Side-chain changes in a nanobody against a DUF1330 protein

The target is a DUF1330 domain-containing protein from Pseudomonadota: MPAYMIVEVETTDEALMAEYRKHTPGLVAKFGGKFIVRGGKTRTLEGGWTPPRVVVLEFPSYEAAEKFYESPEYKPVLEMRLKAGKSKAILVDGHSG

The starting binder is a nanobody (VHH): QVQLVETGGGLVQAGGSLRLSCAASGNLSNILYEGWYRQAPGKQRELVAAIFSNGYIIYADSVQGRFTISRDNAKNAVYLQMNSLTPEDTAVYFCNAALRSASGGGVVQSYWGQGTQVTVSS

A model of the two together, with the target as the first chain:
């Protein structure tokens, strides 16, 4: 079953965040993932939820997404994002219907 | 194919210093970063330091200010200078390199050395 990593990002260091984004496609691909949303346009429909940037990654399984996030290969790159901005991230199972 | 060989581990008293070296050979095109990890008995492998191809450097909080990562491109070598060592730094230290594959859409390939033991006695 596919699983999804949903990330909301507020950038505080644009140059560092741009550098971070260069590294993620190859790492995401290593674990079978792909970008479904990568900073596309957003519109708040209700609830006052106004994230500045949203990324959605699709992985072939919840376990694959966990392995990506926890991988030693991702760790230095993740640290770059954490220094370049504020973010919230969750991992959620997909639905097959 | 990339091979990584660590040297410089050993036994040192608390407060002492060691310098680890990692010699890289093979096809080193498209490096994303090179780094050092460590694994203490009963613990998971953890990041110590990494240096990115553009020169950006990351350190784990526990080693910030005590350890310095550097790179010598002429020798294809990465170094970890470890100062003010404590027994909590005792671990096997692994050199790591991550490279972007020229084929397959730039998928990352990861290479690891065999590890070198660092033991810090009180």
């Amino acid at each position: 079953m596919p699983a999804y990593m949903i990330v909301e990002v507020e950038t505080t260091d644009e140059a560092l965040m741009a550098e971070y984004r260069k590294h993620t496609p190859g790492l995401v691909a290593k674990f079978g993932g792909k970008f479904i949303v990568r900073g596309g346009k957003t519109r708040t429909l209700e609830g006052g939820w106004t994230p500045p940037r949203v990324v959605v990654l699709e992985f072939p399984s919840y376990e694959a997404a966990e392995k990506f996030y926890e991988s030693p290969e991702y760790k230095p790159v993740l640290e770059m994002r954490l220094k370049a901005g504020k973010s919230k991230a969750i991992l959620v199972d997909g639905h097959s219907g | 194919q990339v091979q990584l060989v660590e040297t410089g581990g050993g036994l040192v008293q608390a407060g002492g210093s060691l310098r680890l070296s990692c010699a890289a050979s093979g096809n080193l095109s498209n490096i994303l970063y090179e780094g050092w990890y460590r694994q203490a008995p009963g613990k998971q492998r953890e990041l110590v330091a990494a240096i990115f191809s553009n020169g950006y450097i990351i350190y784990a909080d526990s080693v910030q200010g005590r350890f310095t990562i550097s790179r010598d491109n002429a020798k294809n070598a990465v170094y970890l200078q470890m100062n003010s060592l404590t027994p909590e730094d005792t671990a096997v230290y692994f050199c790591n390199a991550a490279l972007r594959s020229a084929s397959g859409g730039g998928v990352v390939q990861s290479y690891w050395g065999q590890g070198t033991q660092v033991t810090v006695s009180s």

The site is a helical surface spanning target residues L16 to K30 and P72 to K83, with nonpolar P76, V77 and M80 among charged neighbours. The binder meets it with all three CDR loops and framework residues Y37, L47 and W112. Numbering is sequential along each chain, not an antibody scheme.

All structures and outcomes here are computed predictions, not laboratory measurements. Each mutant changes the parent, meaning the best binder so far.

Y56F removes the hydroxyl from a CDR2 tyrosine lying against target L16 and M80. Against the parent, it is predicted to leave a poorer binder. The ring keeps both partners, but contacts shift elsewhere, and the loss of a backbone hydrogen bond between binder V108 and target G26 may contribute.

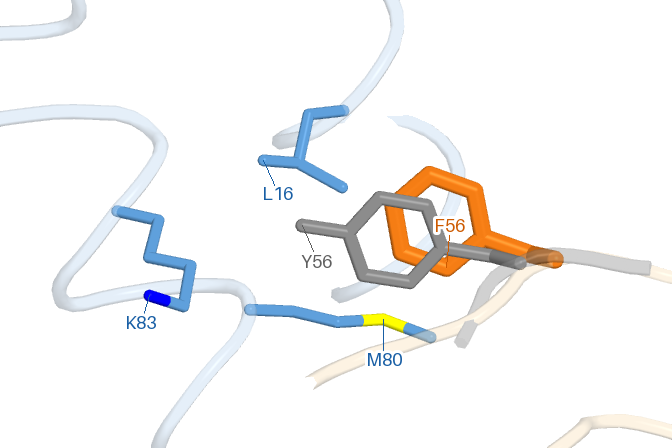
Y56F beside target L16, M80 and K83, with the old side chain gray, the new one orange and target residues blue. Here and below, any dashes link polar atoms that lie close in one sampled model; the discussion ignores those that don't recur across predictions.

A50L+Y56W+Q109D alters an alanine on target P76, the tyrosine on target L16 and M80, and a CDR3 glutamine grazing target K30. Predicted affinity falls sharply. No reliable binding arrangement emerges; crowding by the two larger CDR2 residues is plausible, but no single change can be blamed.

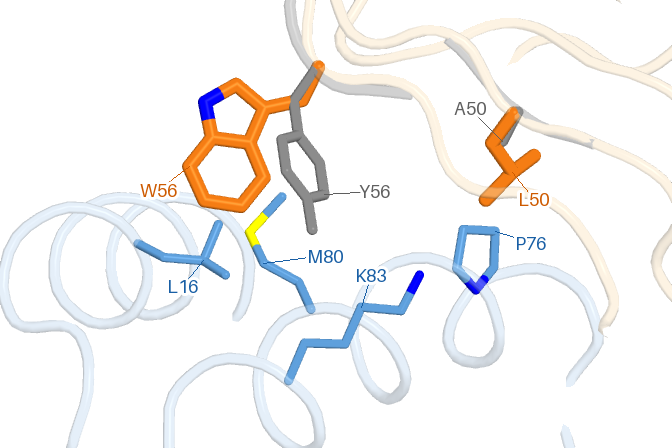
Y56W and A50L laid onto the parent's pose, with target L16, P76, M80 and K83.

I58V shortens a CDR2 side chain that touches target E79 and K83. Modelled binding comes out stronger than for the parent, and the change is kept. Valine retains only the E79 contact, suggesting that less bulk fits this spot more comfortably.

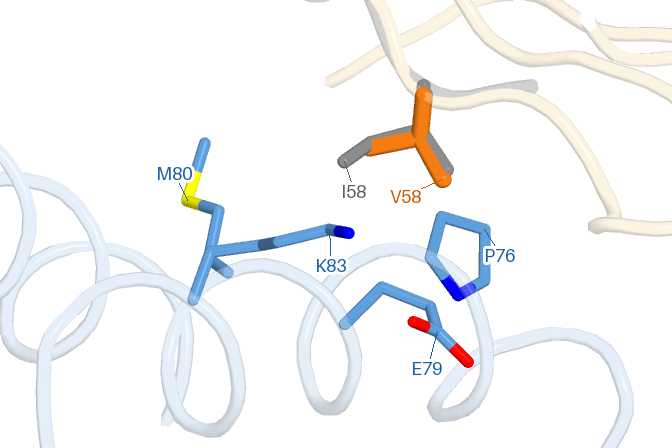
I58V with target P76, E79, M80 and K83.

N54S replaces a CDR2 asparagine that rests against target E19 and hydrogen-bonds to it. This is predicted to make a better binder, which becomes the parent. Serine keeps the bond without the packing, so a small hydroxyl side chain may be all this carboxylate needs.

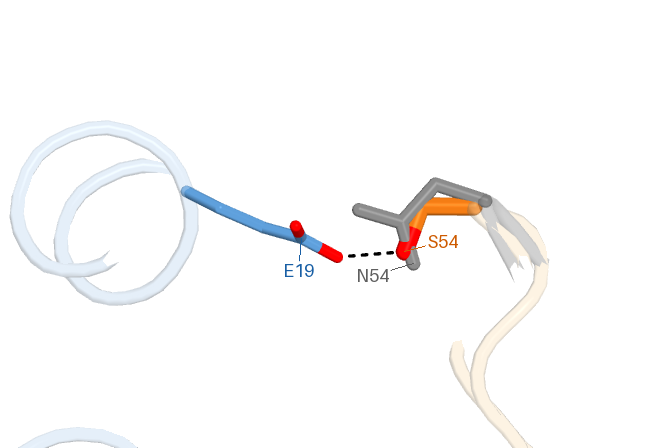
N54S with target E19.

S54K swaps that serine, bonded to target E19, for lysine. Computed affinity falls. The hydrogen bond disappears and the new positive charge lies near target K22, which probably repels it.

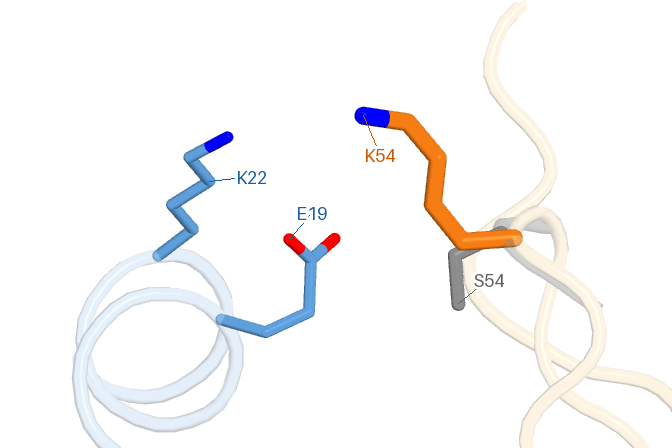
S54K with target E19 and K22.

L32P+Y56N+S110D changes a CDR1 leucine on target H23, the tyrosine on target L16 and M80, and a CDR3 serine hydrogen-bonded to target E73. Predicted binding comes out far weaker, and the binder cannot be placed with confidence. A loop strained by proline, a missing ring and an acid near E73 are all possible causes.

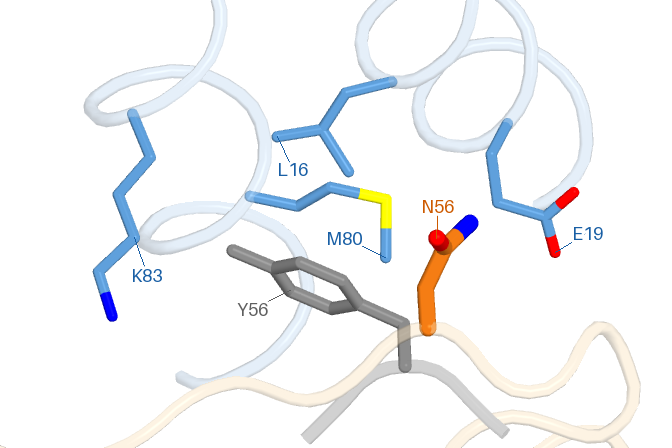
Y56N with target L16, E19, M80 and K83.

Y56F returns on the parent carrying S54 and V58, again altering the ring on target L16 and M80. The prediction is a poorer binder. Phenylalanine adds a contact with target K83, while binder Y33 and R100 gain hydrogen bonds to the target's P72 backbone and H23, respectively. These gains do not explain the decline.

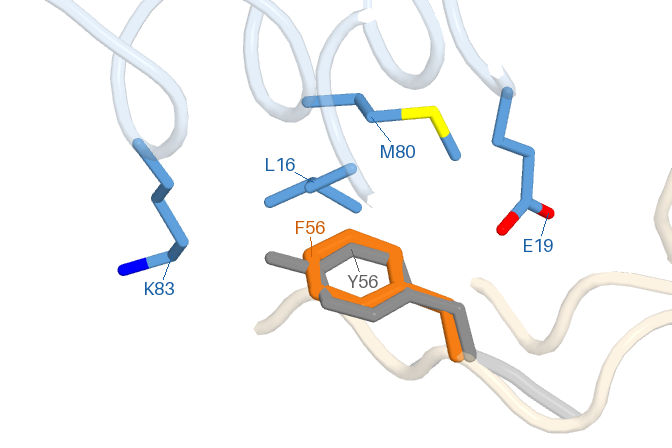
Y56F with target L16, E19, M80 and K83.

G106R puts arginine in place of a CDR3 glycine that only brushes target G26. Expected affinity drops steeply. Arginine makes little contact, and binder V107 leaves target K30 while binder V108 and S110 lose hydrogen bonds to target G26 and E73. The long, charged side chain may unsettle the loop.

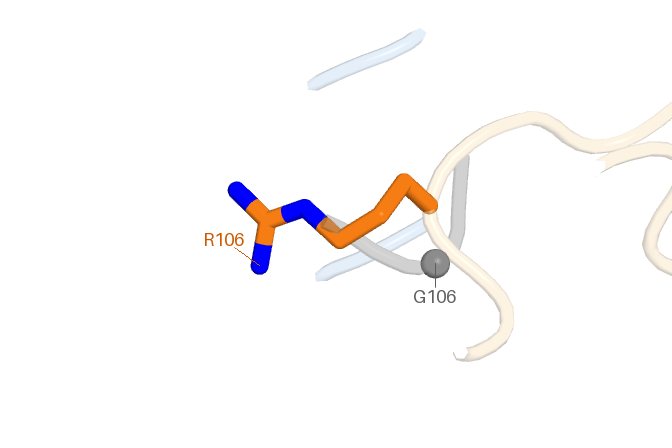
G106R, with no target residue near enough to be drawn.

V58D places an acid where valine touches target E79. Modelled binding is much weaker than for the parent. Aspartate forms a salt bridge with target K83, but repulsion from E79 probably outweighs it.

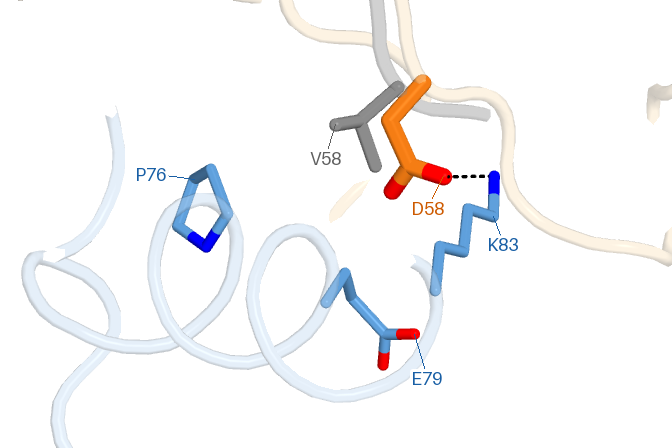
V58D with target P76, E79 and K83.

F52E replaces the CDR2 ring nestled among target H23, P76, V77 and M80. It is predicted to leave a far poorer binder. The nanobody docks differently, with the glutamate near the like charge of target E73, which suggests that the ring anchors the original arrangement.

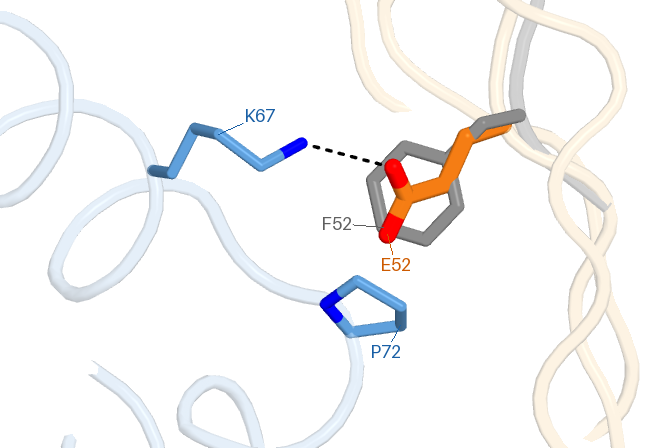
F52E with target K67 and P72, the parent laid onto the new pose.

Y56K exchanges the ring on target L16 and M80 for a flexible, charged chain. Computed affinity falls a long way. Lysine reaches L16 but not M80, and likely covers this nonpolar patch poorly.

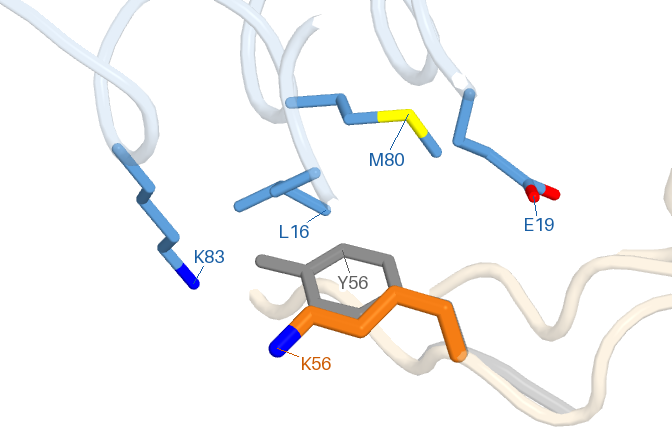
Y56K with target L16, E19, M80 and K83.

V58R brings a positive charge to the position touching target E79. Predicted binding comes out far weaker, with no dependable docking. Although arginine could pair with E79, its bulk or the nearby target K83 may interfere.

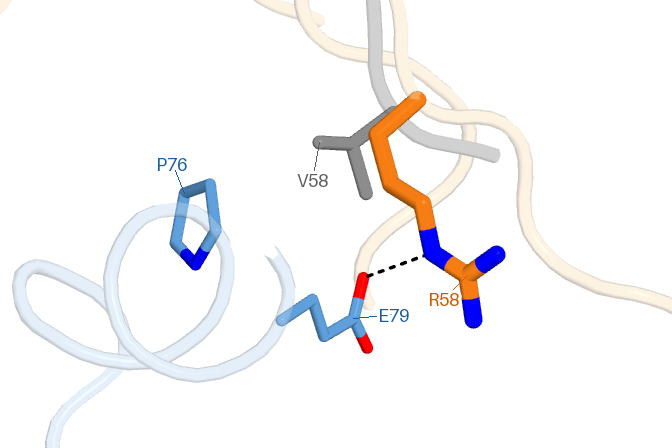
V58R with target P76 and E79.

L32V+Y56F+A98L alters the leucine on target H23, the tyrosine on target L16 and M80, and a CDR3 alanine with no consistent partner. The set is predicted to give a better binder and is carried forward. V32 keeps target H23, F56 adds target K83, and L98 reaches target L27 and E73. Binder Y33 and R100 gain hydrogen bonds, while V108 loses its backbone bonds but packs against target K30. The new leucine packing is an attractive explanation, since Y56F alone fares worse, but neither A98L nor L32V is tested separately.

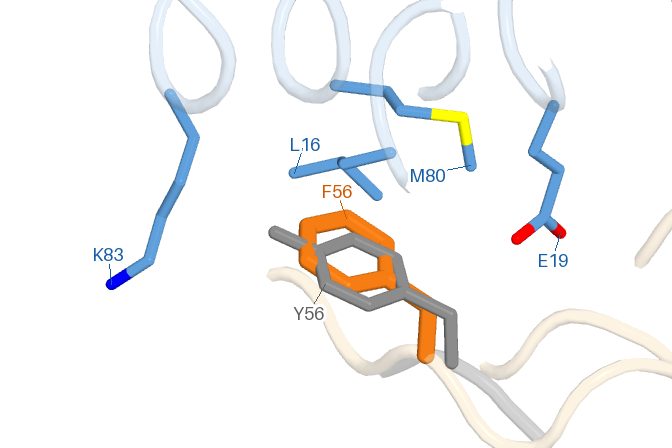
Y56F with target L16, E19, M80 and K83.

V32I+S54E+S110N changes the valine on target H23 and the serines bonded to target E19 and E73. Modelled affinity falls. I32 still touches H23, and E54 hydrogen-bonds to that histidine but sits near the negative E19. N110 touches E73 without bonding to it. Repulsion at binder position 54 is a reasonable suspect, though it is not isolated.

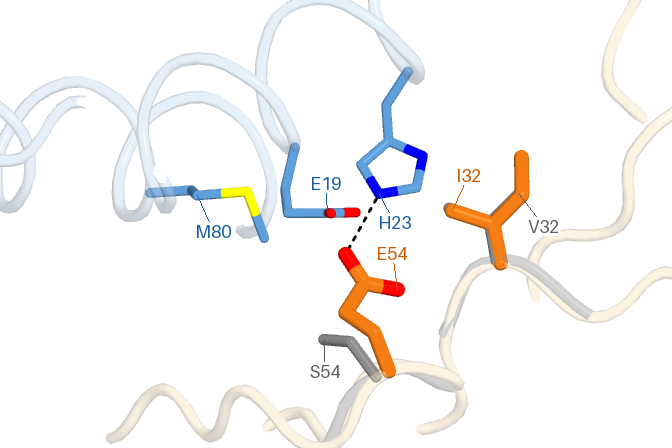
S54E and V32I with target E19, H23 and M80.

V58A trims the valine on target E79 to a methyl group. Computed binding comes out about equal to the parent's, and valine stays. Alanine still reaches E79, consistent with a small, neutral residue being enough.

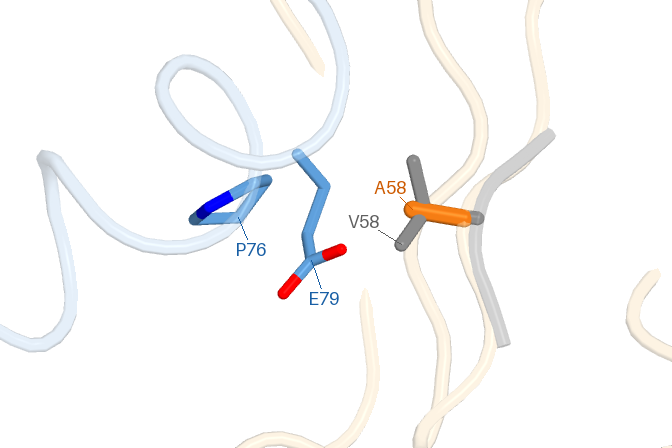
V58A with target P76 and E79.

S110V replaces the serine that touches and hydrogen-bonds to target E73. It is predicted to leave a better binder, which becomes the parent. Valine lies against E73 without the bond; binder L98 loses its E73 contact, and Y33 its bond to the target's P72 backbone. Nonpolar packing along the glutamate's carbon chain may be worth more than a hydrogen bond for which water competes.

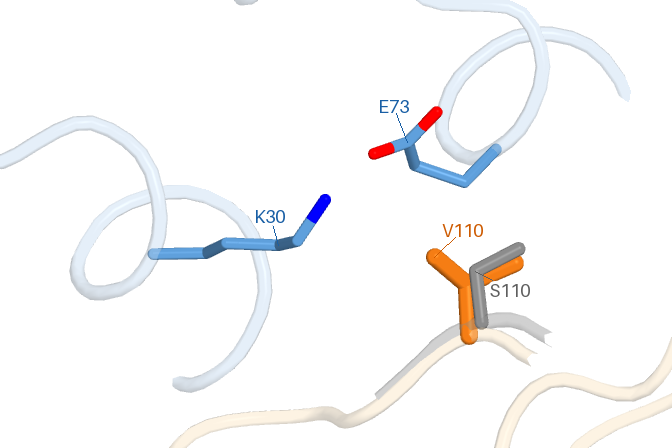
S110V with target K30 and E73.

R100Q+G106T+V107E changes a CDR3 arginine bonded to the target's K22 backbone, the glycine skimming target G26, and a valine on target K30. Predicted affinity holds steady, and the parent is retained. Q100 and T106 make only glancing contact and E107 has no lasting partner, so this stretch may contribute little, unless the effects cancel.

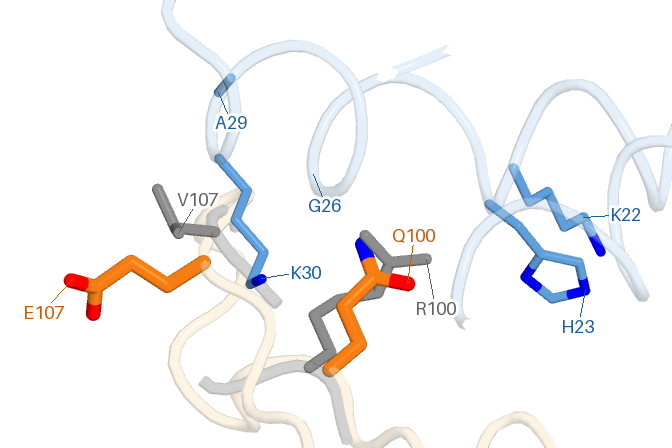
R100Q and V107E with target K22, H23, G26, A29 and K30.

Y33L removes a CDR1 tyrosine that lies on target E73, P76 and V77 and hydrogen-bonds to the E73 backbone. Modelled binding comes out far weaker. Leucine keeps only P76, and binder L98 and V108 lose contact with target L27 and K30, respectively. The tyrosine appears both to grip the target and to help position CDR3.

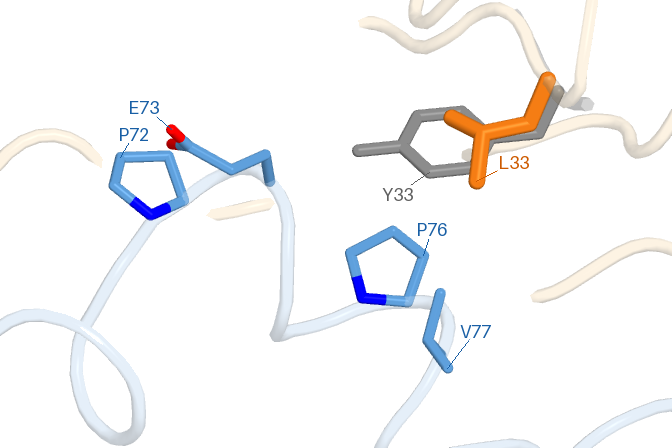
Y33L with target P72, E73, P76 and V77.

The best design carries L32V+N54S+Y56F+I58V+A98L+S110V, has a confidently modelled interface, and is predicted to bind far better than the start: QVQLVETGGGLVQAGGSLRLSCAASGNLSNIVYEGWYRQAPGKQRELVAAIFSSGFIVYADSVQGRFTISRDNAKNAVYLQMNSLTPEDTAVYFCNALLRSASGGGVVQVYWGQGTQVTVSS

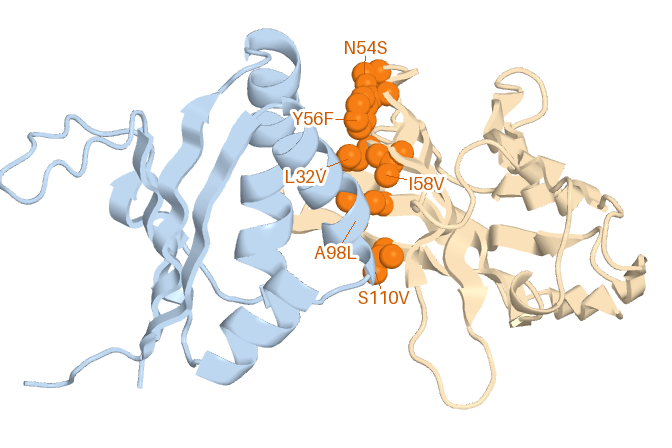
The final complex, with the target pale blue, the binder pale orange and side chains that differ from the start as orange spheres.

The predictions favor aromatic residues at binder positions 33 and 52 over target P76 and V77, and another ring at 56 over target L16 and M80. Tyrosine beats phenylalanine at 56 in direct comparisons, although the best design has phenylalanine. Binder Y37, L47 and W112 around target P72 to P76, and V108 on target G26 and L27, remain in contact but are untested.

Around this core, the predictions favor compact, uncharged binder residues: serine at 54 for target E19, valine or alanine at 58 for target E79, and valine at 110 for target E73. Valine at 32 and leucine at 98 are supported only as part of a combination. The changes to avoid are removing the rings, putting arginine at 106, and adding charge at 52, 54, 56 or 58. Near 54 and 58 the target presents an acid and a lysine together, so either charge risks meeting its like.